The target was arsenate reductase from Actinomycetes.

Target sequence: MLTILHNPRCSTSRKALEAIEAAGVEVGVVRYLDTPLGEQAVLDLLDILEDAPGDLVRHDATFTDLGLTDADVDTPEKIADVLAEHPRLMQRPVVIAEDVAIIGRPVDRVAPFVEEHARPAE

Starting nanobody, numbered sequentially rather than by an antibody scheme: QLQLVESGGGLVQPGGSLRLSCEASGSDSGLAYMAWYRQAPGKQRELVAWIIHEVIINYADSVKGRFTISRDNAKNTVYLQMNSLRPEDTAIYYCAAIERGSHRGDKHWGKGTPVTVSS

Co-folded model of the target and the binder:
């Protein structure tokens, strides 16, 4: 049983969801742009994320247009503040198992993560 | 020292309801992750439901629509409302948590509370 923080307009996010479904694993889909994470929810996500906290922030044109720099996202608290205000800057997909999460980039990380954390012992 | 104490288990008839509580103490920072697990005799422990803060909630397929996880962050307490109980829900139910600010810190476990669903 997994959760994916999903953007259906993102090809990597769609490929990740397809990989989870192809593995025969039940998945809960959270469209984080429709139901954004608040500051505390981002902080709590960072506490289970395998990737470095800074990897959760996209450094795209929006980041630059907002005048943000690395110093604005160099702690979990600053990252959570930025992502709560600007959910579009959150990296996607995020795949969440029991007590661990990864960013599904590159997408070929997803299948091994699913196999390790989601296969039922039957 | 973080301690998790479950309560609310017991014997109930099929179709009945129970509400489990798990109270956390000994954490100044609060809890980033809280979950319910269960383990039936002779089976592996399985995740039942989890919550990150109050927003990210998921359930095992076997309990969707019957169980509801909720959280009172002010009390560092997580609840599991179990409705329409079935004999297959018989297990020891465990609370688990990860402290805030630990960044991939160790998962802490309660001692468990037994639930028996029997005709």
């Amino acid at each position: 049983m997994l959760t994916i923080l999903h953007n259906p307009r993102c090809s990597t996010s769609r490929k990740a969801l397809e990989a989870i479904e192809a593995a025969g694993v039940e998945v809960g889909v959270v469209r984080y742009l429709d139901t954004p994470l608040g500051e505390q929810a981002v902080l709590d996500l960072l506490d289970i994320l395998e990737d470095a906290p800074g990897d959760l922030v996209r450094h795209d044109a929006t980041f630059t247009d907002l005048g943000l720099t690395d110093a604005d996202v160099d702690t979990p608290e600053k990252i959570a503040d930025v992502l709560a205000e600007h959910p579009r800057l959150m990296q996607r997909p995020v795949v969440i198992a029991e007590d661990v999460a990864i960013i599904g980039r590159p997408v070929d990380r997803v299948a091994p993560f699913v196999e390790e954390h989601a296969r039922p012992a039957e | 020292q973080l301690q998790l104490v479950e309560s609310g288990g017991g014997l109930v008839q099929p179709g009945g309801s129970l509400r489990l509580s798990c109270e956390a103490s000994g954490s100044d920072s609060g809890l980033a992750y809280m979950a319910w697990y269960r383990q039936a005799p002779g089976k592996q422990r399985e995740l039942v439901a989890w919550i990150i803060h109050e927003v990210i909630i998921n359930y095992a397929d076997s309990v969707k629509g019957r169980f509801t996880i909720s959280r009172d962050n002010a009390k560092n307490t997580v609840y599991l409302q179990m409705n329409s109980l079935r004999p297959e829900d018989t297990a020891i139910y465990y609370c688990a948590a990860i402290e805030r600010g630990s960044h991939r810190g160790d998962k802490h476990w309660g001692k468990g509370t037994p639930v028996t669903v029997s005709s």

All structures and outcomes here came from comparing computer predictions, and none was measured.

The first variant carried H53N, a swap in the binder's CDR2 loop, where His53 lay against the target's Gln40 and Ala41 and hydrogen-bonded through its backbone to Asp44. It ranked about level with the starting design, which remained the parent sequence. Asparagine kept the same neighbors and also bonded to Asp44, while the binder's Val55 picked up the target's Leu37. The histidine ring seemed to offer little that a smaller polar group could not.

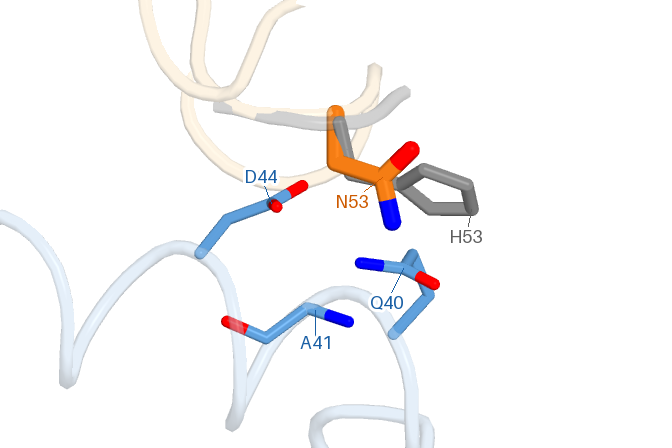
H53N beside the target's Gln40, Ala41 and Asp44, with the old side chain in gray, the new one in orange and target residues in blue. Throughout, dashed lines are the polar contacts of just the one model drawn; the text counts only contacts that most of the models share.

One position earlier, I52N put a polar amide in place of an isoleucine that rested on the target's Asp44. This variant was predicted to bind worse and was set aside. It had no reliable placement on the target, but the nearby target residues Leu45, Ile48 and Ile96 suggested a reason: a small polar side chain probably covers that hydrophobic patch poorly.

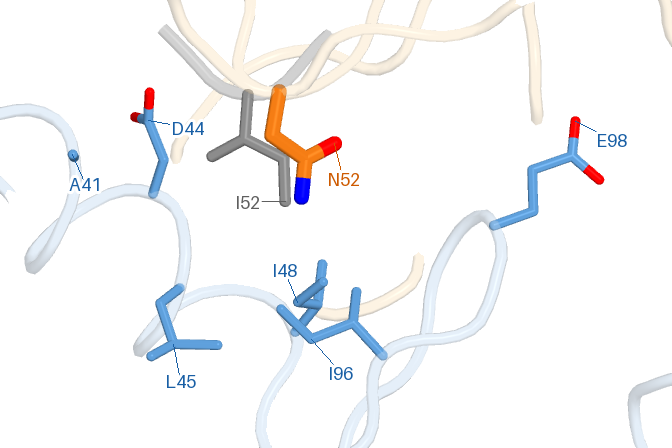
I52N among the target's Asp44, Leu45, Ile48 and Ile96.

Y33H/I52H changed the same isoleucine together with Tyr33 in CDR1, which lay across the target's Glu98 and Asp99 and bonded to the Glu98 backbone. The ranking hardly moved, and the parent sequence stayed. His33 bonded to the backbone and side chain of Glu98 but let go of Asp99. His52 bonded to the backbone of the target's Asp44 and Leu45 and reached Ile48, while the binder's Asp61 stopped leaning on the target's Glu26. A histidine ring may fill the space at 52 better than asparagine, although either swap could have masked the other's effect.

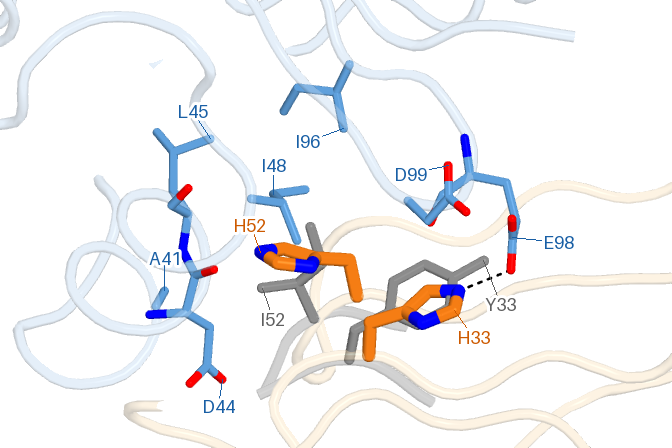
Y33H/I52H with the target's Asp44, Leu45, Ile48, Glu98 and Asp99.

N58A trimmed a CDR2 asparagine that touched the target's Met1 and hydrogen-bonded to Thr3 and the backbone of Leu2. The swap was computed to be roughly neutral and was not kept. Alanine retained only the Met1 contact. The hydrogen bonds apparently added little overall, as can happen when polar groups must give up water to pair with each other.

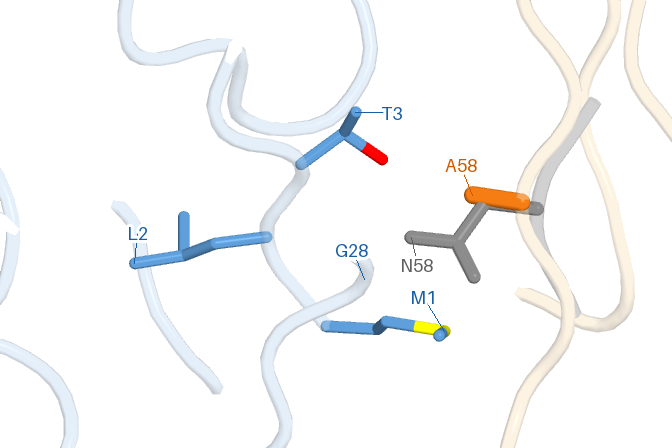
N58A next to the target's Met1, Leu2 and Thr3.

N58L offered the same N-terminal stretch of the target a branched, hydrophobic side chain. It ranked lower than the parent sequence, with no trustworthy picture of its contacts. Since alanine had shed the hydrogen bonds without penalty, leucine's bulk and shape were the likelier problem.

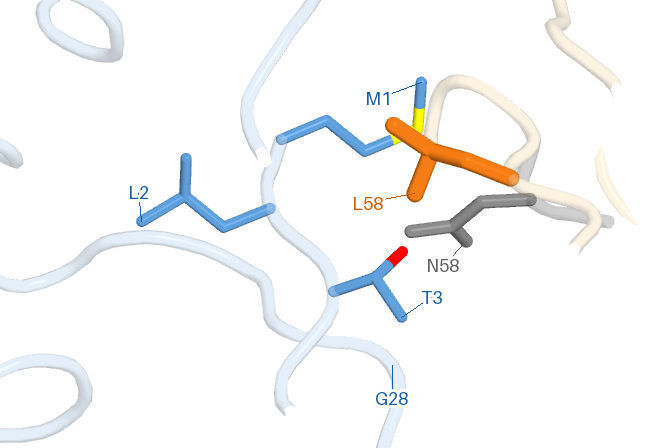
N58L laid onto the parent's pose, near the target's Met1, Leu2 and Thr3.

With N58Y, the asparagine facing the target's Met1, Leu2 and Thr3 became an aromatic ring tipped with a hydroxyl. Predicted binding was worse, so Asn58 stayed. The variant's position on the target was uncertain, but the swaps at this site together suggested limited room, with size mattering more than the ability to hydrogen-bond.

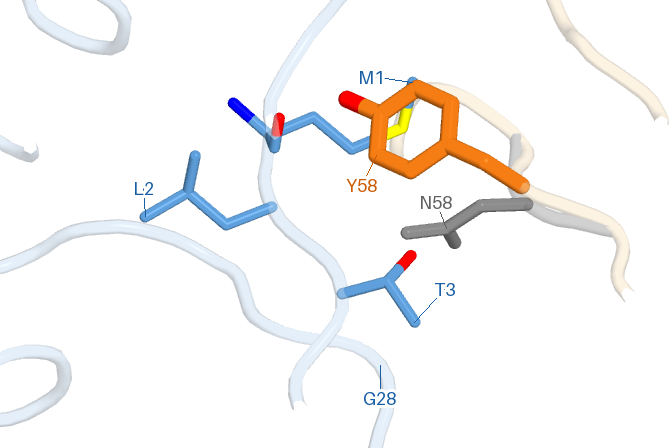
N58Y overlaid on the parent's pose, with the target's Met1, Leu2, Thr3 and Gly28.

W50K exchanged a CDR2 tryptophan, which spanned the target's Met1, Thr3 and Glu98, for a flexible, positively charged lysine. The variant ranked far lower and was dropped. No convincing complex emerged. Lysine could in principle pair with Glu98, but a thin charged chain was probably no substitute for the broad, flat surface of the tryptophan ring.

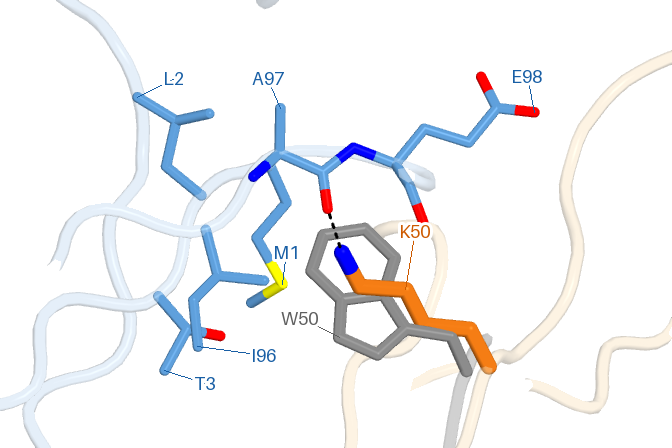
W50K facing the target's Met1, Thr3, Ile96 and Glu98.

A32H/H103Y altered two loops at once. In CDR1, Ala32 sat against the target's Asp44 and Asp47, and in CDR3 the backbone of His103 bonded to Asp47. The pair was computed to be unfavorable and went no further. Its contacts could not be read with confidence. Histidine may have been too large for alanine's spot against the target helix, but neither swap was tested alone.

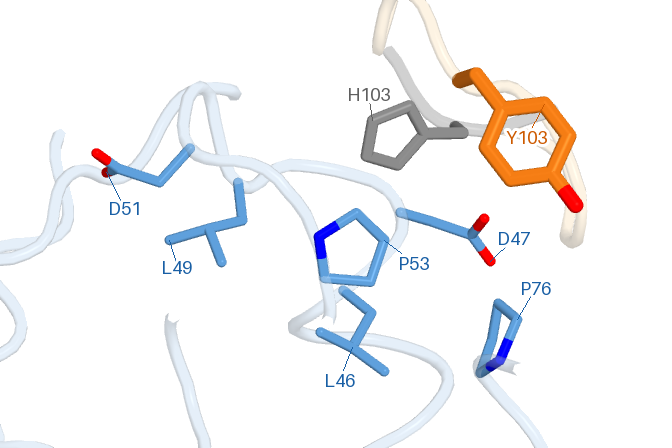
H103Y placed on the parent's pose, near the target's Asp47, Leu49 and Pro76.

V55Y enlarged a CDR2 valine that only grazed the target's Ala41. Predicted binding was essentially unchanged, and valine was retained. Tyrosine settled against Ala41 and bonded to the backbone of the target's Gly38. These added contacts brought no clear benefit, perhaps because they lay at the rim of the interface, where water competes readily.

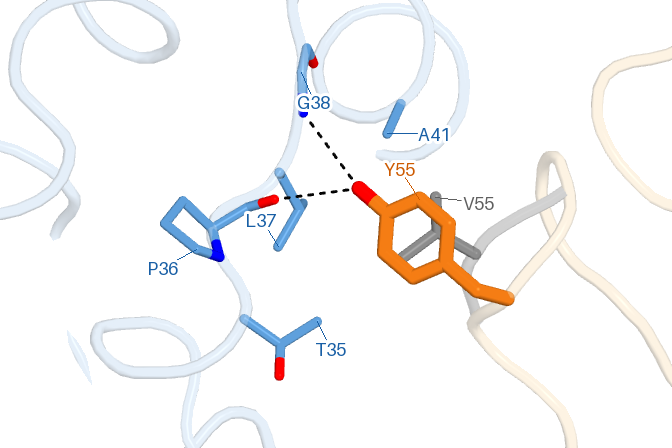
V55Y alongside the target's Leu37, Gly38 and Ala41.

In I52R/E99Y, arginine replaced the isoleucine on the target's Asp44, and tyrosine replaced a CDR3 glutamate that just brushed the target's Asp47. This combination was predicted to bind far worse and was discarded. It gave no dependable binding geometry. Although the surrounding surface was acidic, a long charged side chain may have fitted badly beside the target's Ile48 and Ile96. The tyrosine could also have contributed.

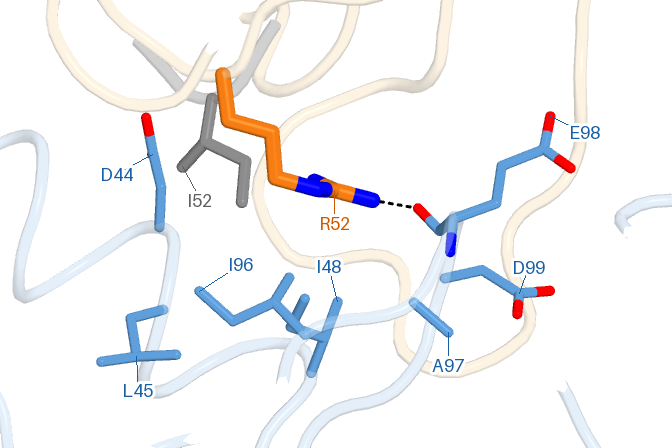
I52R amid the target's Asp44, Ile48, Ile96 and Glu98.

Y59P/G101P introduced prolines at the binder's Tyr59, in marginal contact with the target's Met1, and Gly101, whose backbone bonded to the target's Asp47. It ranked far below the parent sequence, and its placement was unresolved. Proline restricts the backbone and has no amide hydrogen to donate, so it could have broken the Asp47 bond, distorted the end of CDR2, or both.

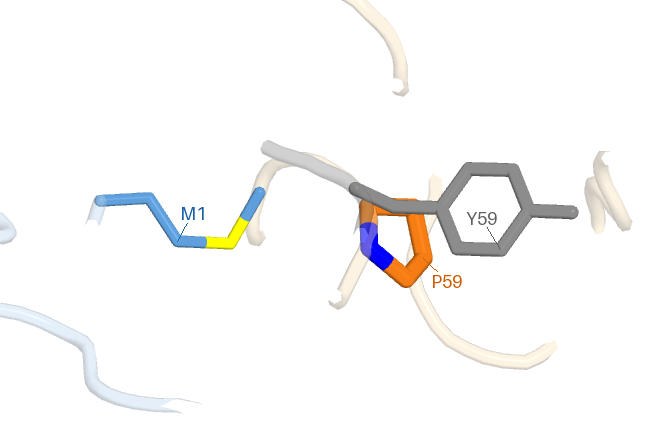
Y59P close to the target's Met1.

I98N made a polar residue of the CDR3 isoleucine that leaned on the target's Asp99. The swap was computed to be unfavorable, leaving the parent sequence in place. Without a reliable model of the complex, one plausible reading was that the isoleucine supplied nonpolar packing near the target's Ile48, or supported its own loop, in a way asparagine could not.

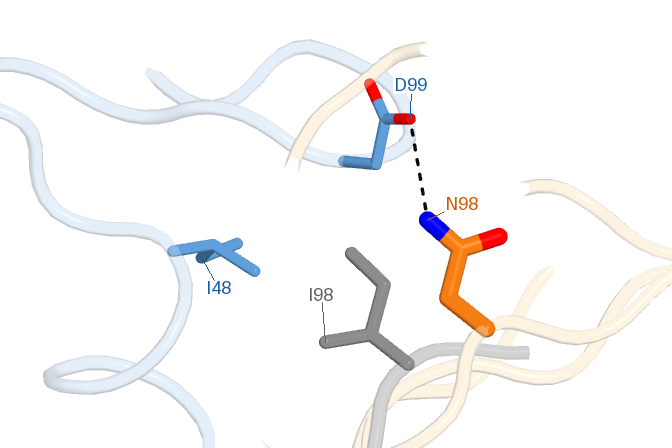
I98N with the target's Ile48 and Asp99.

H53D put a negative charge where the binder's histidine met the target's Gln40, Ala41 and Asp44. The variant ranked higher and became the parent sequence. Asp53 still lay against Gln40 and Ala41, and elsewhere the binder's His103 gained contact with the target's Pro76. However, the backbone bond to Asp44 was gone, and the new carboxylate sat close to that like-charged residue. The contacts did not readily explain the gain.

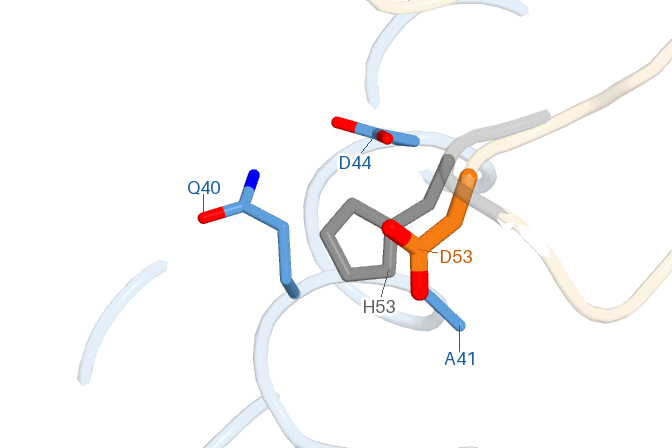
H53D beside the target's Gln40, Ala41 and Asp44.

On that background, G101S added a small side chain to the CDR3 glycine whose backbone held the target's Asp47. Binding was predicted to be far worse, so glycine stayed. No well-defined complex was obtained. Serine can still donate a backbone hydrogen bond, which suggested that the loop needed glycine's tiny size or its unusual range of backbone angles. The earlier variant containing G101P was consistent with this.

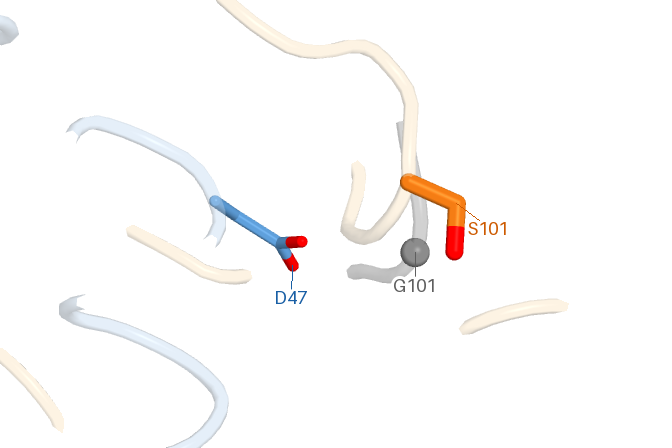
G101S next to the target's Asp47.

Y33W widened the CDR1 aromatic ring that, in the current parent sequence, rested on the target's Glu98 and Asp99 without its earlier hydrogen bond. This variant ranked far higher and was carried forward. Trp33 covered the same residues and bonded to the Glu98 backbone. Meanwhile, the binder's Ile56 lost touch with the target's Ile96, and the contact between His103 and Pro76 lapsed. Tryptophan probably suited the site by combining a broad packing surface with a ring NH well placed for a backbone carbonyl.

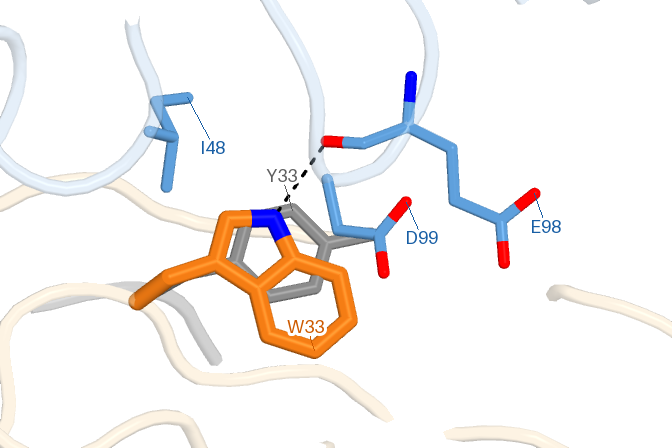
Y33W with the target's Ile48, Glu98 and Asp99.

M34A/S102T shortened the binder's Met34, which had no consistent contact with the target, and added a methyl group to Ser102, which skimmed the target's Asp47. The pair was computed to be favorable, and both swaps joined the parent sequence. Ala34 still made no steady contact and Thr102 still only skimmed Asp47, so the interface offered no explanation. An effect on loop shape was possible, but it could not be assigned to either swap.

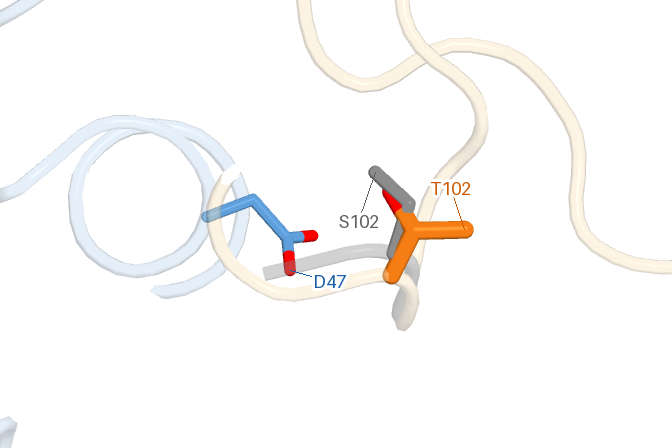
S102T near the target's Asp47.

W33Y/K107R returned tyrosine to the position where tryptophan bonded to the target's Glu98 backbone, and replaced a CDR3 lysine that formed salt bridges with the target's Glu98 and Asp99. It was predicted to bind worse and was not adopted. Arg107 preserved the salt bridges, whereas Tyr33 kept the packing but lacked the hydrogen bond. The binder's Tyr37 also stopped pressing on Glu98, while its Ile56 and Ile98 regained the target's Ile96 and Asp99, respectively. Given the result for Y33W alone, losing tryptophan was the likely cost, and arginine's own effect remained unknown.

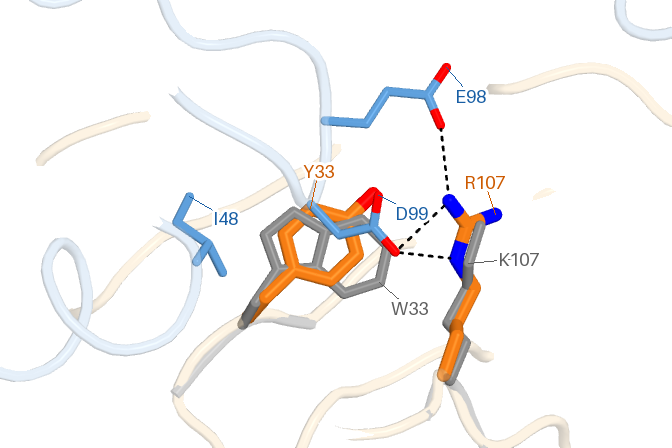
W33Y/K107R opposite the target's Ile48, Glu98 and Asp99.

A32E placed a glutamate where the binder's alanine nestled against the target's Asp44 and Asp47. It ranked far lower, and the parent sequence was kept. The variant could not be positioned with any certainty. A longer, negative side chain probably met both crowding and repulsion from these aspartates, and crowding would also fit the earlier variant containing A32H.

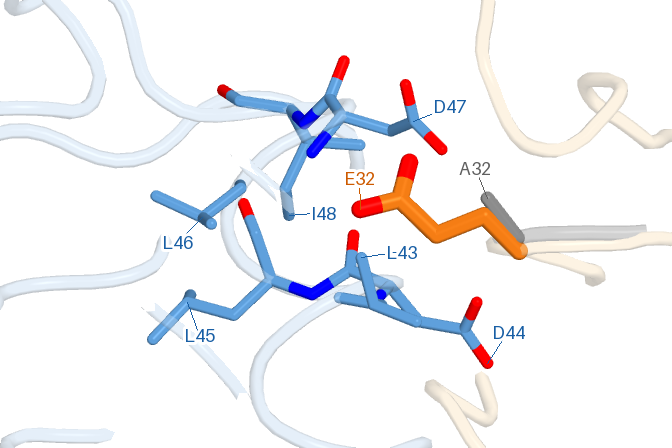
A32E superimposed on the parent's pose, by the target's Asp44, Asp47 and Ile48.

The best design overall carried Y33W/M34A/H53D/S102T. It ranked far higher than the start, and its interface was predicted with confidence.

Final sequence: QLQLVESGGGLVQPGGSLRLSCEASGSDSGLAWAAWYRQAPGKQRELVAWIIDEVIINYADSVKGRFTISRDNAKNTVYLQMNSLRPEDTAIYYCAAIERGTHRGDKHWGKGTPVTVSS

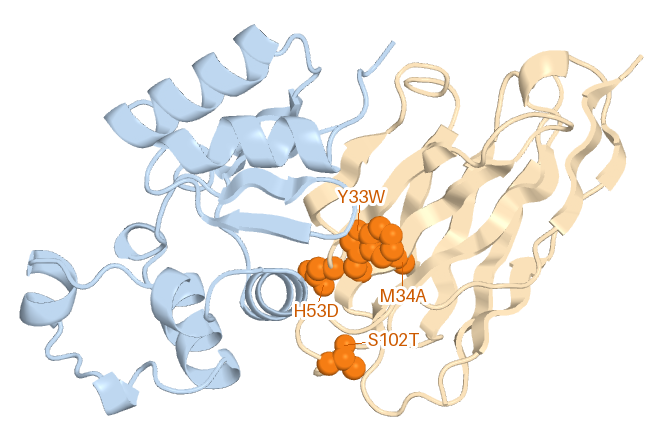
The whole final complex, with the target in pale blue, the binder in pale orange and the side chains that differ from the start as orange spheres.

Taken together, the predictions favored a binder that met this acidic target with aromatic rings and well-placed positive charges. Around the target's Glu98 and Asp99, that meant tryptophan at binder positions 33 and 50, accompanied by a hydrogen bond from Tyr37 and salt bridges from Lys107. Along the target's Asp44 to Glu50 stretch, the binder's Arg100 paired with Asp44, Arg104 lay over Ile48, Leu49 and Glu50, and the CDR3 backbone gripped Asp47, with glycine strongly preferred over serine at 101.

Elsewhere on the binder, the predictions favored small residues in apparently tight places: alanine at 32, and asparagine or alanine at 58. Isoleucine outranked asparagine at 52 and 98, though histidine at 52 was tolerated alongside Y33H. Asp53 and the pairing of Ala34 with Thr102 helped for unclear reasons, while extra contacts at 55 made little difference. The changes to avoid were bulk at 58, glutamate at 32, lysine in place of Trp50 and a side chain at 101, along with, on the weaker evidence of paired swaps, arginine at 52 and prolines in the binding loops.